The binder in this run covers a patch of short strands and loops on a PAAR domain-containing protein from Burkholderiaceae, where leucine and isoleucine side chains lie among polar and charged ones. The binder is a nanobody (VHH) of 119 residues, with three variable loops, CDR1 to CDR3, on a supporting framework.

Target: MPKMMALKGNLTTTGGQVLDGDHSNLDNGQPYTYHMALASCGHCGQTGPILGTANTWSVGSTHSVLDGDIVMCACPHGNNRVIARSTTYYSE

Starting nanobody: EVQLLESGGGLVQPGGSLRLSCAASGRLSSSHTLAWFRQAPGKERELVSEILIGDYIDYADSVKGRFTISRDNSKNTLYLQMNSLKPEDTAVYYCNAKRYTYRSTSDYWGQGTLVTVSS

The two are predicted to dock like this:
């Protein structure tokens, strides 16, 4: 099932937000985010890297970030996940 | 509904400064992300700077150290201080407010203000 690609500014399931993106790779002017970009956690307040699972090469990164990808933070593994809202779907 | 109106654009020489303002009518909340975008002739619109939820601030690499985004909550106004302007900064600058929810993202855009950097 195809999943949306995530952008800088997208929320996470804990109320955090994707904080960084590739400014050379845009969806209507908003940067796509990437594997290891930082996002915040609304529960624990920590920032940490997103573990991108798309097997797509985007500017300088090995993976794009998809809907549901994990954000590392102080919460239990898998609690903090990106909620992607973009115009682009990724299909393997 | 939010309406946005930009002002402060104009003609300026390289190395000069401008301060753009974006007055909002309607209620902005802590769930809005506020941003400046720009579009140069023949190019895609690009994010210049934004204030994210939790007051995280970020800038495009091309403007870091030269531009400063800020807001005045009492005036419901977003600002962009642009220093050390270069010809490549020439563009229409747009104010943007996004309200993120878990189900959707609402976009509000101003009409734009033209900045021309030329000798």

Residues are numbered sequentially along each chain, without an antibody numbering scheme. Each step changes the nanobody, starting from the best design so far, and is compared with that design. All structures and binding effects here are computed, and none has been measured.

In CDR2, Glu50 hydrogen-bonds to the target's Gln30. Would the nanobody bind better or worse after p.Glu50Asp?

Prediction: Better. Asp50 trades that bond for a salt bridge with the target's Lys8. The charge is the same, but a side chain one carbon shorter probably holds it in a better place to meet the lysine. The substitution is carried forward.

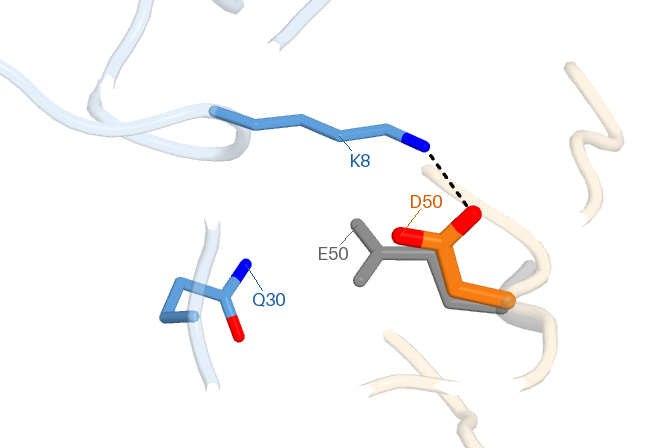
The p.Glu50Asp site with target Lys8 and Gln30, showing the old side chain in gray, the new one in orange and target residues in blue. In every panel, a dashed line is a polar contact in that particular model; the text goes by what most predictions agree on, which may be fewer bonds.

Ser104, in CDR3, has no lasting contact with the target. How does p.Ser104Glu fare against the best design so far?

Prediction: About equally. Tyr102 of the nanobody picks up a contact with the target's Ile83, but the glutamate itself finds no steady partner, which may be why its charge adds nothing. Ser104 stays.

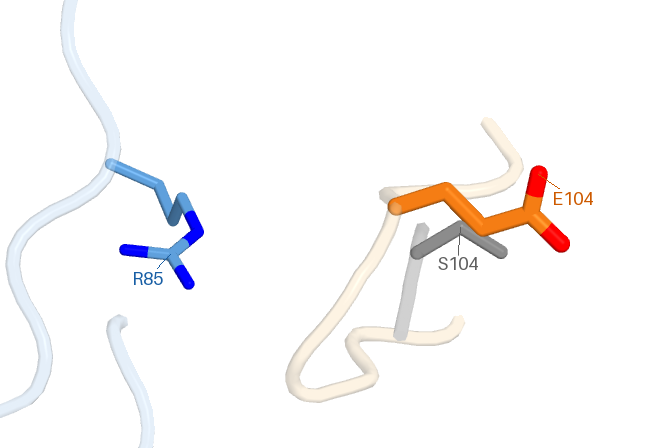
The p.Ser104Glu site with target Arg85.

Thr33, in CDR1, hydrogen-bonds to the target's Gln17, while Thr101, in CDR3, grazes its Leu11. Would binding suffer with p.Thr33Arg/p.Thr101Arg?

Prediction: Yes, badly. The nanobody no longer settles into a reliable position. Two long, positive side chains may be hard to accommodate near the target's Lys8 and Leu11, though neither can be blamed individually. Both threonines stay.

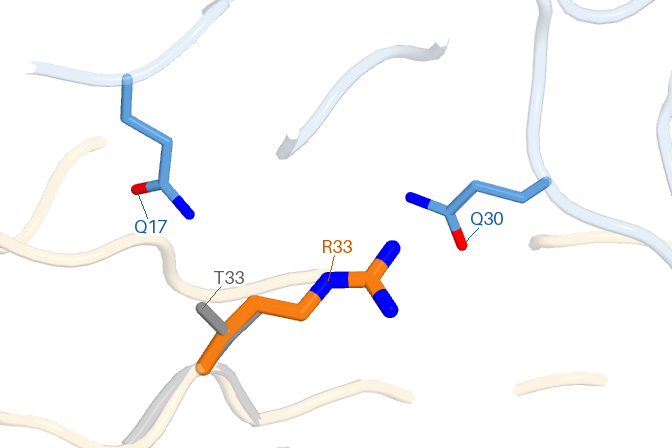
The p.Thr33Arg site with target Gln17 and Gln30, with the variant laid onto the earlier design's pose.

Thr101 has only that glancing contact with the target's Leu11. How does p.Thr101Ser change affinity?

Prediction: It probably leaves it unchanged. Serine lacks threonine's methyl group and makes no steady contact, suggesting that the brush with Leu11 is worth little. The substitution is not kept.

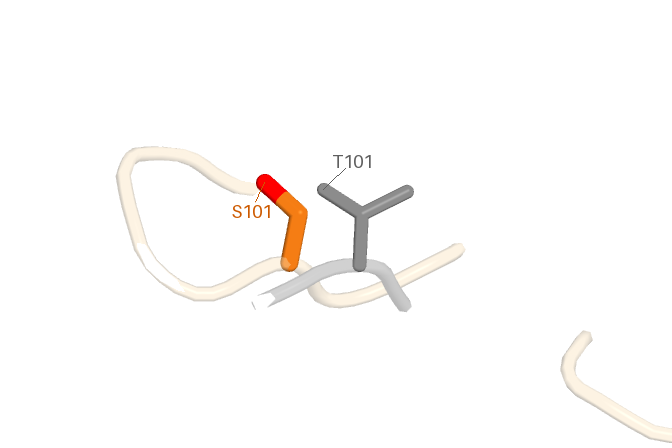
The p.Thr101Ser site, with no target residue close enough to draw.

The ring of Tyr56, in CDR2, rests against the target's Leu19. What would you expect from p.Tyr56Lys?

Prediction: Weaker binding, with no dependable placement of the nanobody. A flexible, charged lysine is likely a poor substitute for a broad aromatic face covering a leucine. Tyr56 stays.

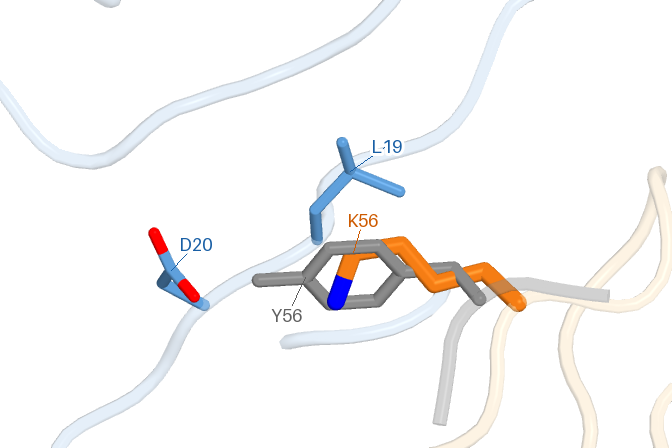
The p.Tyr56Lys site with target Leu19 and Asp20.

Asp50 pairs with the target's Lys8, and Tyr56 covers its Leu19. True or false: p.Asp50Glu/p.Tyr56His would boost affinity.

Prediction: False; affinity goes down. Glu50 touches Lys8 without forming the salt bridge, His56 still meets Leu19, and a backbone hydrogen bond between the nanobody's Arg45 and the target's Gly29 disappears. Undoing the first step plausibly explains some of the loss, leaving histidine's share unknown. Neither substitution is kept.

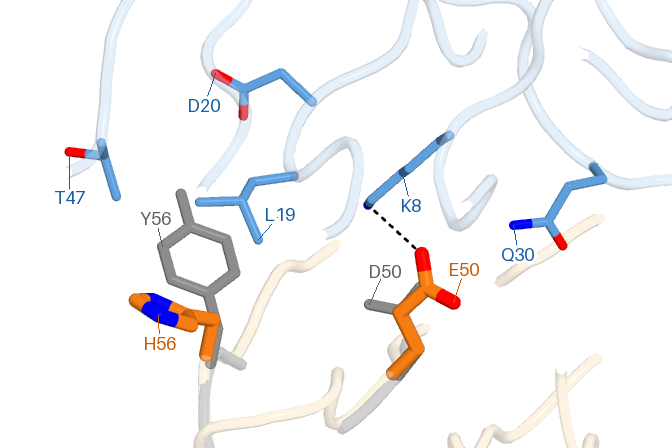
The p.Asp50Glu/p.Tyr56His sites with target Lys8, Leu19, Asp20, Gln30 and Thr47.

Ile53, in CDR2, holds the target's Gln17 in two ways, through a backbone hydrogen bond and through side-chain packing. Would binding be better or worse after p.Ile53Leu?

Prediction: Far worse. No convincing bound arrangement emerges. Leucine has the same atoms as isoleucine but branches one carbon farther from the backbone, so this spot seems to depend on shape as well as hydrophobicity. Ile53 stays.

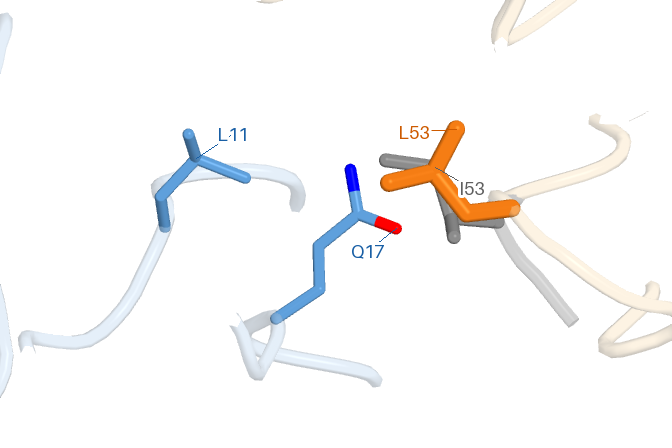
The p.Ile53Leu site with target Leu11 and Gln17, with the variant laid onto the earlier design's pose.

Take the same Ile53, with its double hold on the target's Gln17. How does p.Ile53Ala compare?

Prediction: It fares worse. Ala53 keeps the backbone bond but loses the packing, and a contact gained between the nanobody's Tyr102 and the target's Ile83 does not compensate. Leaving space unfilled appears less disruptive than filling it with leucine's shape. Isoleucine again stays.

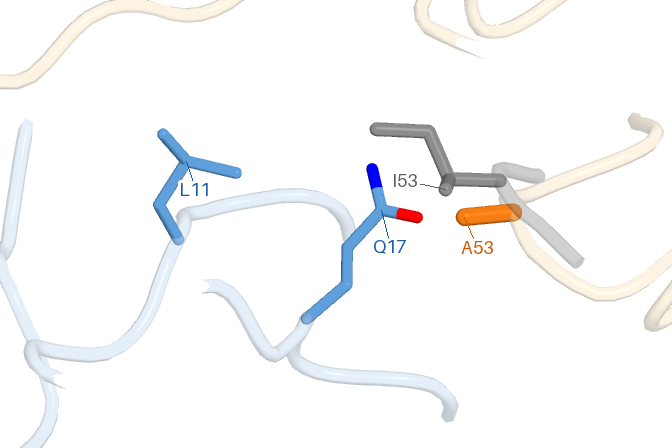
The p.Ile53Ala site with target Leu11 and Gln17.

While Ile53 lies against the target's Gln17, Asp58 of CDR2 forms a salt bridge with its Lys8, close to its like-charged Asp20. Would binding suffer with p.Ile53Trp/p.Asp58Thr?

Prediction: Yes, severely, and the complex has no trustworthy geometry. Tryptophan may be too bulky for position 53, and threonine cannot form a salt bridge. Either or both could be responsible, and neither is kept.

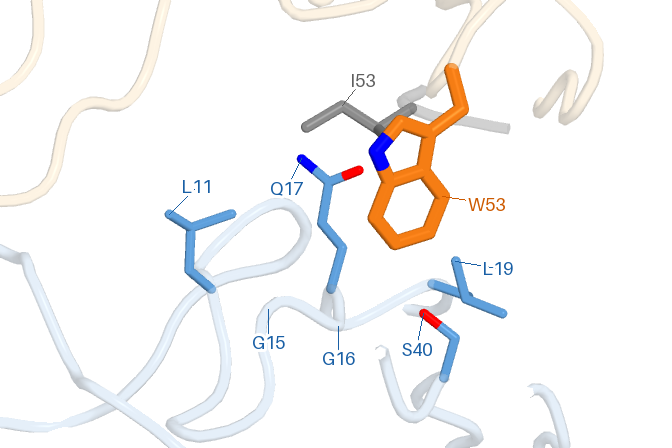
The p.Ile53Trp site with target residues including Leu11, Gln17 and Leu19, with the variant laid onto the earlier design's pose.

Tyr100, in CDR3, lies against the target's Gly9 and Leu11 and hydrogen-bonds to the Gly9 backbone. How does p.Tyr100Met change affinity?

Prediction: It probably raises it. Met100 gives up the hydrogen bond but keeps contact with both residues. Its flexible, nonpolar chain may fit beside the leucine more comfortably than a rigid ring, enough to outweigh the lost bond. Met100 joins Asp50 in the best design so far.

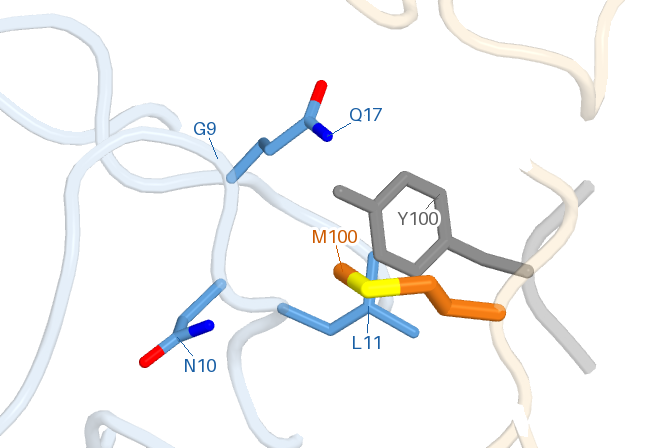
The p.Tyr100Met site with target Gly9, Asn10, Leu11 and Gln17.

Ser106, in CDR3, has no regular partner on the target. What would you expect from p.Ser106Tyr?

Prediction: Roughly unchanged binding. Tyrosine finds no partner either, so its larger surface presumably goes unused. Ser106 stays.

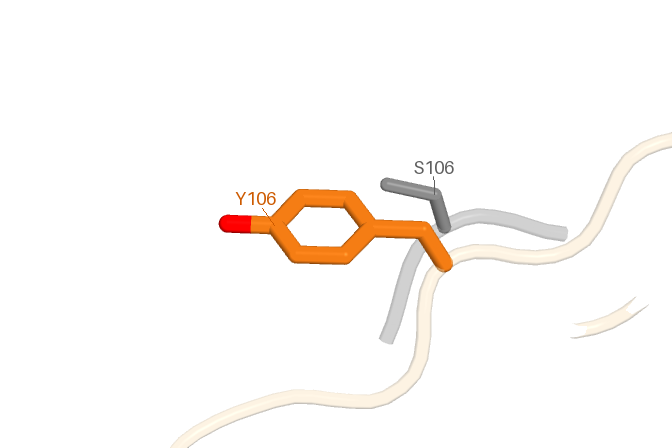
The p.Ser106Tyr site, with no target residue close enough to draw.

Lys98, in CDR3, only brushes the target's Gln30. True or false: p.Lys98Tyr would boost affinity.

Prediction: False; affinity drops sharply, and the nanobody's placement becomes uncertain. Such a faint contact does not explain so large a loss. The ring may crowd the interface, or the lysine may help to shape its own loop. Lys98 stays.

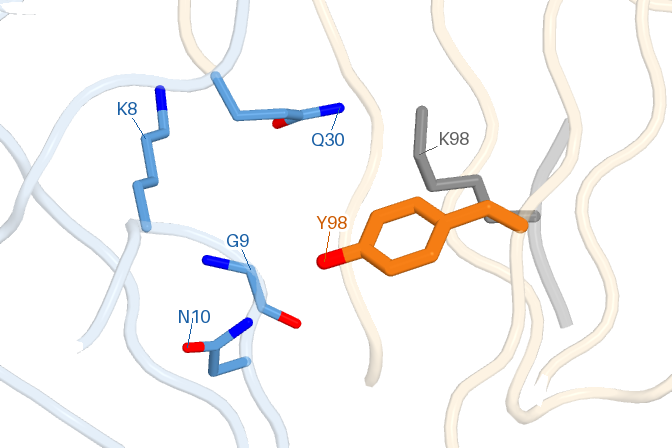
The p.Lys98Tyr site with target Lys8, Gly9, Asn10 and Gln30.

Asp58 sits between attraction to the target's Lys8 and repulsion from its Asp20. Would binding be better or worse after p.Asp58Lys?

Prediction: Much worse, with no well-defined complex. Reversing the charge could suit Asp20, but it removes a salt bridge and puts a positive group near Lys8. Pairing with that lysine seems the more important consideration, which also fits the earlier loss involving Thr58. Asp58 stays.

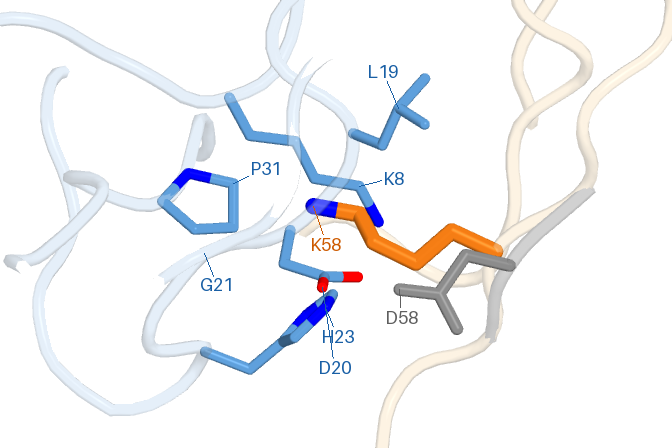
The p.Asp58Lys site with target residues including Lys8, Asp20 and His23, with the variant laid onto the earlier design's pose.

In the best design so far, Thr33 makes only light contact with the target's Gln17. How does p.Thr33Trp fare?

Prediction: About equally. Trp33 reaches the target's Lys8, Gly9 and Gln30, and the nanobody's Leu52 also meets Lys8. Meanwhile, framework residues Phe37, Glu44 and Leu47 lose contact with the target's Gly29, Leu26 and Lys8, respectively. The gains and losses appear to cancel, and Thr33 stays.

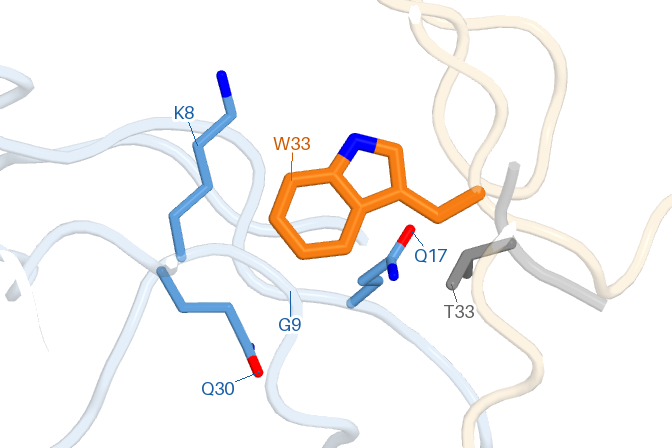
The p.Thr33Trp site with target Lys8, Gly9, Gln17 and Gln30.

Tyr102, in CDR3, makes a backbone hydrogen bond to the target's Arg85. Would binding suffer with p.Tyr102Trp?

Prediction: Yes, it would. Trp102 preserves that bond, so the contacts leave the decline unexplained. Perhaps the larger ring system sits less well near the target's Ile83. Tyr102 stays.

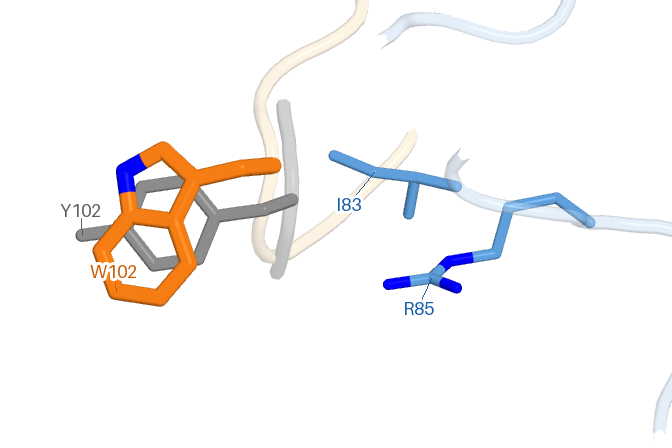
The p.Tyr102Trp site with target Ile83 and Arg85.

Ser31, in CDR1, makes no steady contact, and Tyr59, in CDR2, skims the target's His23. How does p.Ser31Lys/p.Tyr59Phe change affinity?

Prediction: It probably raises it. Lys31 has no steady partner, Phe59 still just skims His23, and the nanobody's Glu44 loses contact with the target's Leu26. None of this accounts for the gain, and neither substitution can be credited alone. Both are carried forward.

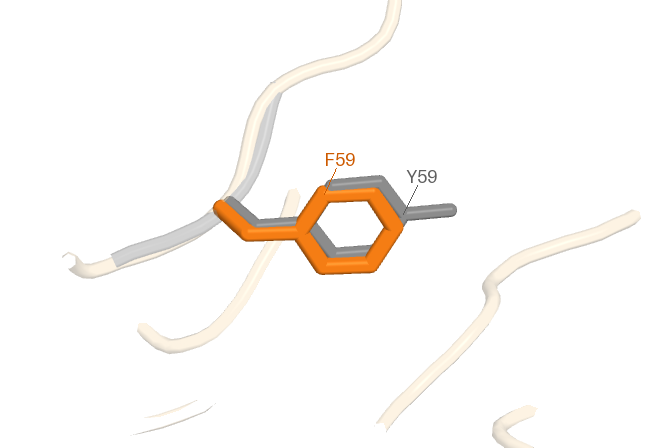
The p.Tyr59Phe site, with no target residue close enough to draw.

With Lys31 and Phe59 in place, Ser106 still has no lasting contact with the target. What would you expect from p.Ser106Tyr in this setting?

Prediction: Binding stays about level. Tyr106 again engages nothing steadily. Elsewhere, the nanobody's Glu44 and Asp58 gain packing against the target's Leu26 and Lys8, respectively, without apparent benefit. Ser106 stays.

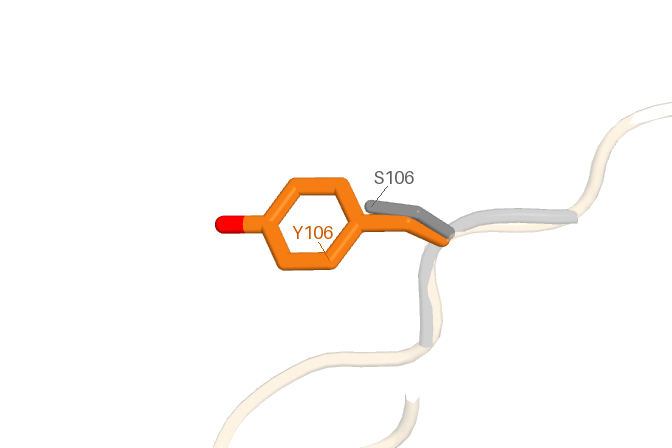
The p.Ser106Tyr site in this design, with no target residue close enough to draw.

Arg103, in CDR3, has no persistent contact with the target. True or false: p.Arg103Tyr would boost affinity.

Prediction: True, affinity goes up. Tyr103 makes no steady contact either. The nanobody's Glu44 returns to the target's Leu26, but it also did so in the previous step without a gain. An indirect effect on loop shape or overall charge is possible, though the contacts do not settle it. The substitution is kept.

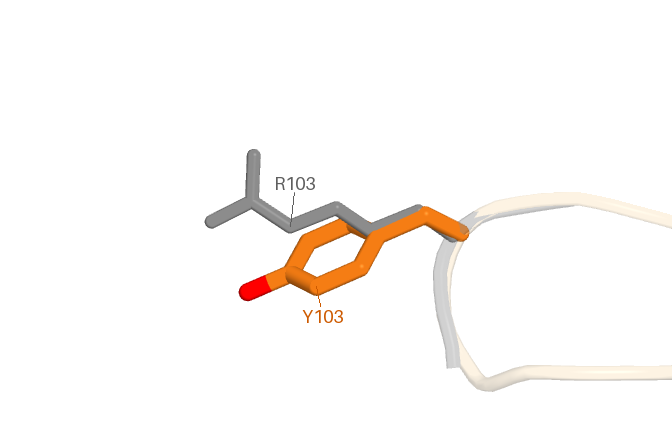
The p.Arg103Tyr site, with no target residue close enough to draw.

The best design overall carries p.Ser31Lys/p.Glu50Asp/p.Tyr59Phe/p.Tyr100Met/p.Arg103Tyr. It is predicted to bind far better than the starting nanobody, and its interface is modelled with confidence.

Final nanobody: EVQLLESGGGLVQPGGSLRLSCAASGRLSSKHTLAWFRQAPGKERELVSDILIGDYIDFADSVKGRFTISRDNSKNTLYLQMNSLKPEDTAVYYCNAKRMTYYSTSDYWGQGTLVTVSS

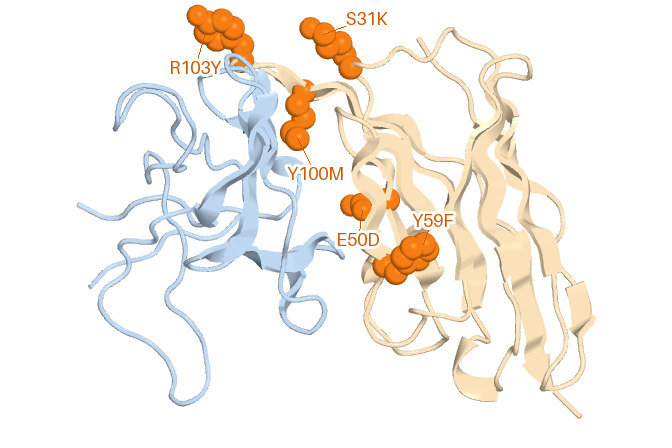
The final complex, with the target in pale blue, the nanobody in pale orange and the side chains that differ from the start as orange spheres.

For this target, the predictions favor acidic partners for its Lys8: a short aspartate at nanobody position 50 and another at 58, even with the target's Asp20 nearby. They favor isoleucine at 53 against the target's Gln17, which Thr33 also hydrogen-bonds, and tyrosine at 56 over its Leu19 and Thr47. In CDR3, they favor flexible, nonpolar methionine at 100, which ends up against the target's Asn10 and Leu11, and tyrosine at 102 beside its Ile83 and Arg85.

The nanobody's Leu52 and its framework complete the modelled interface, although substitutions there are untested. Leu52 meets the target's Gln17 and Leu19, while Leu47 touches its Lys8, His23 and Pro31 and makes a backbone hydrogen bond with its Gly29. The Lys31 and Phe59 pair and Tyr103 are also favored, for reasons the contacts do not reveal.

In the nanobody, the predictions argue against lysine at 56 or 58, leucine or alanine at 53, tyrosine at 98, tryptophan at 102, and arginines at 33 and 101 together. Added charge at 104 and added bulk at 33 or 106 bring no computed benefit. The clearest preferences are for charges that pair with the target's Lys8 and for side chains shaped to fit around its Leu11, Gln17 and Leu19.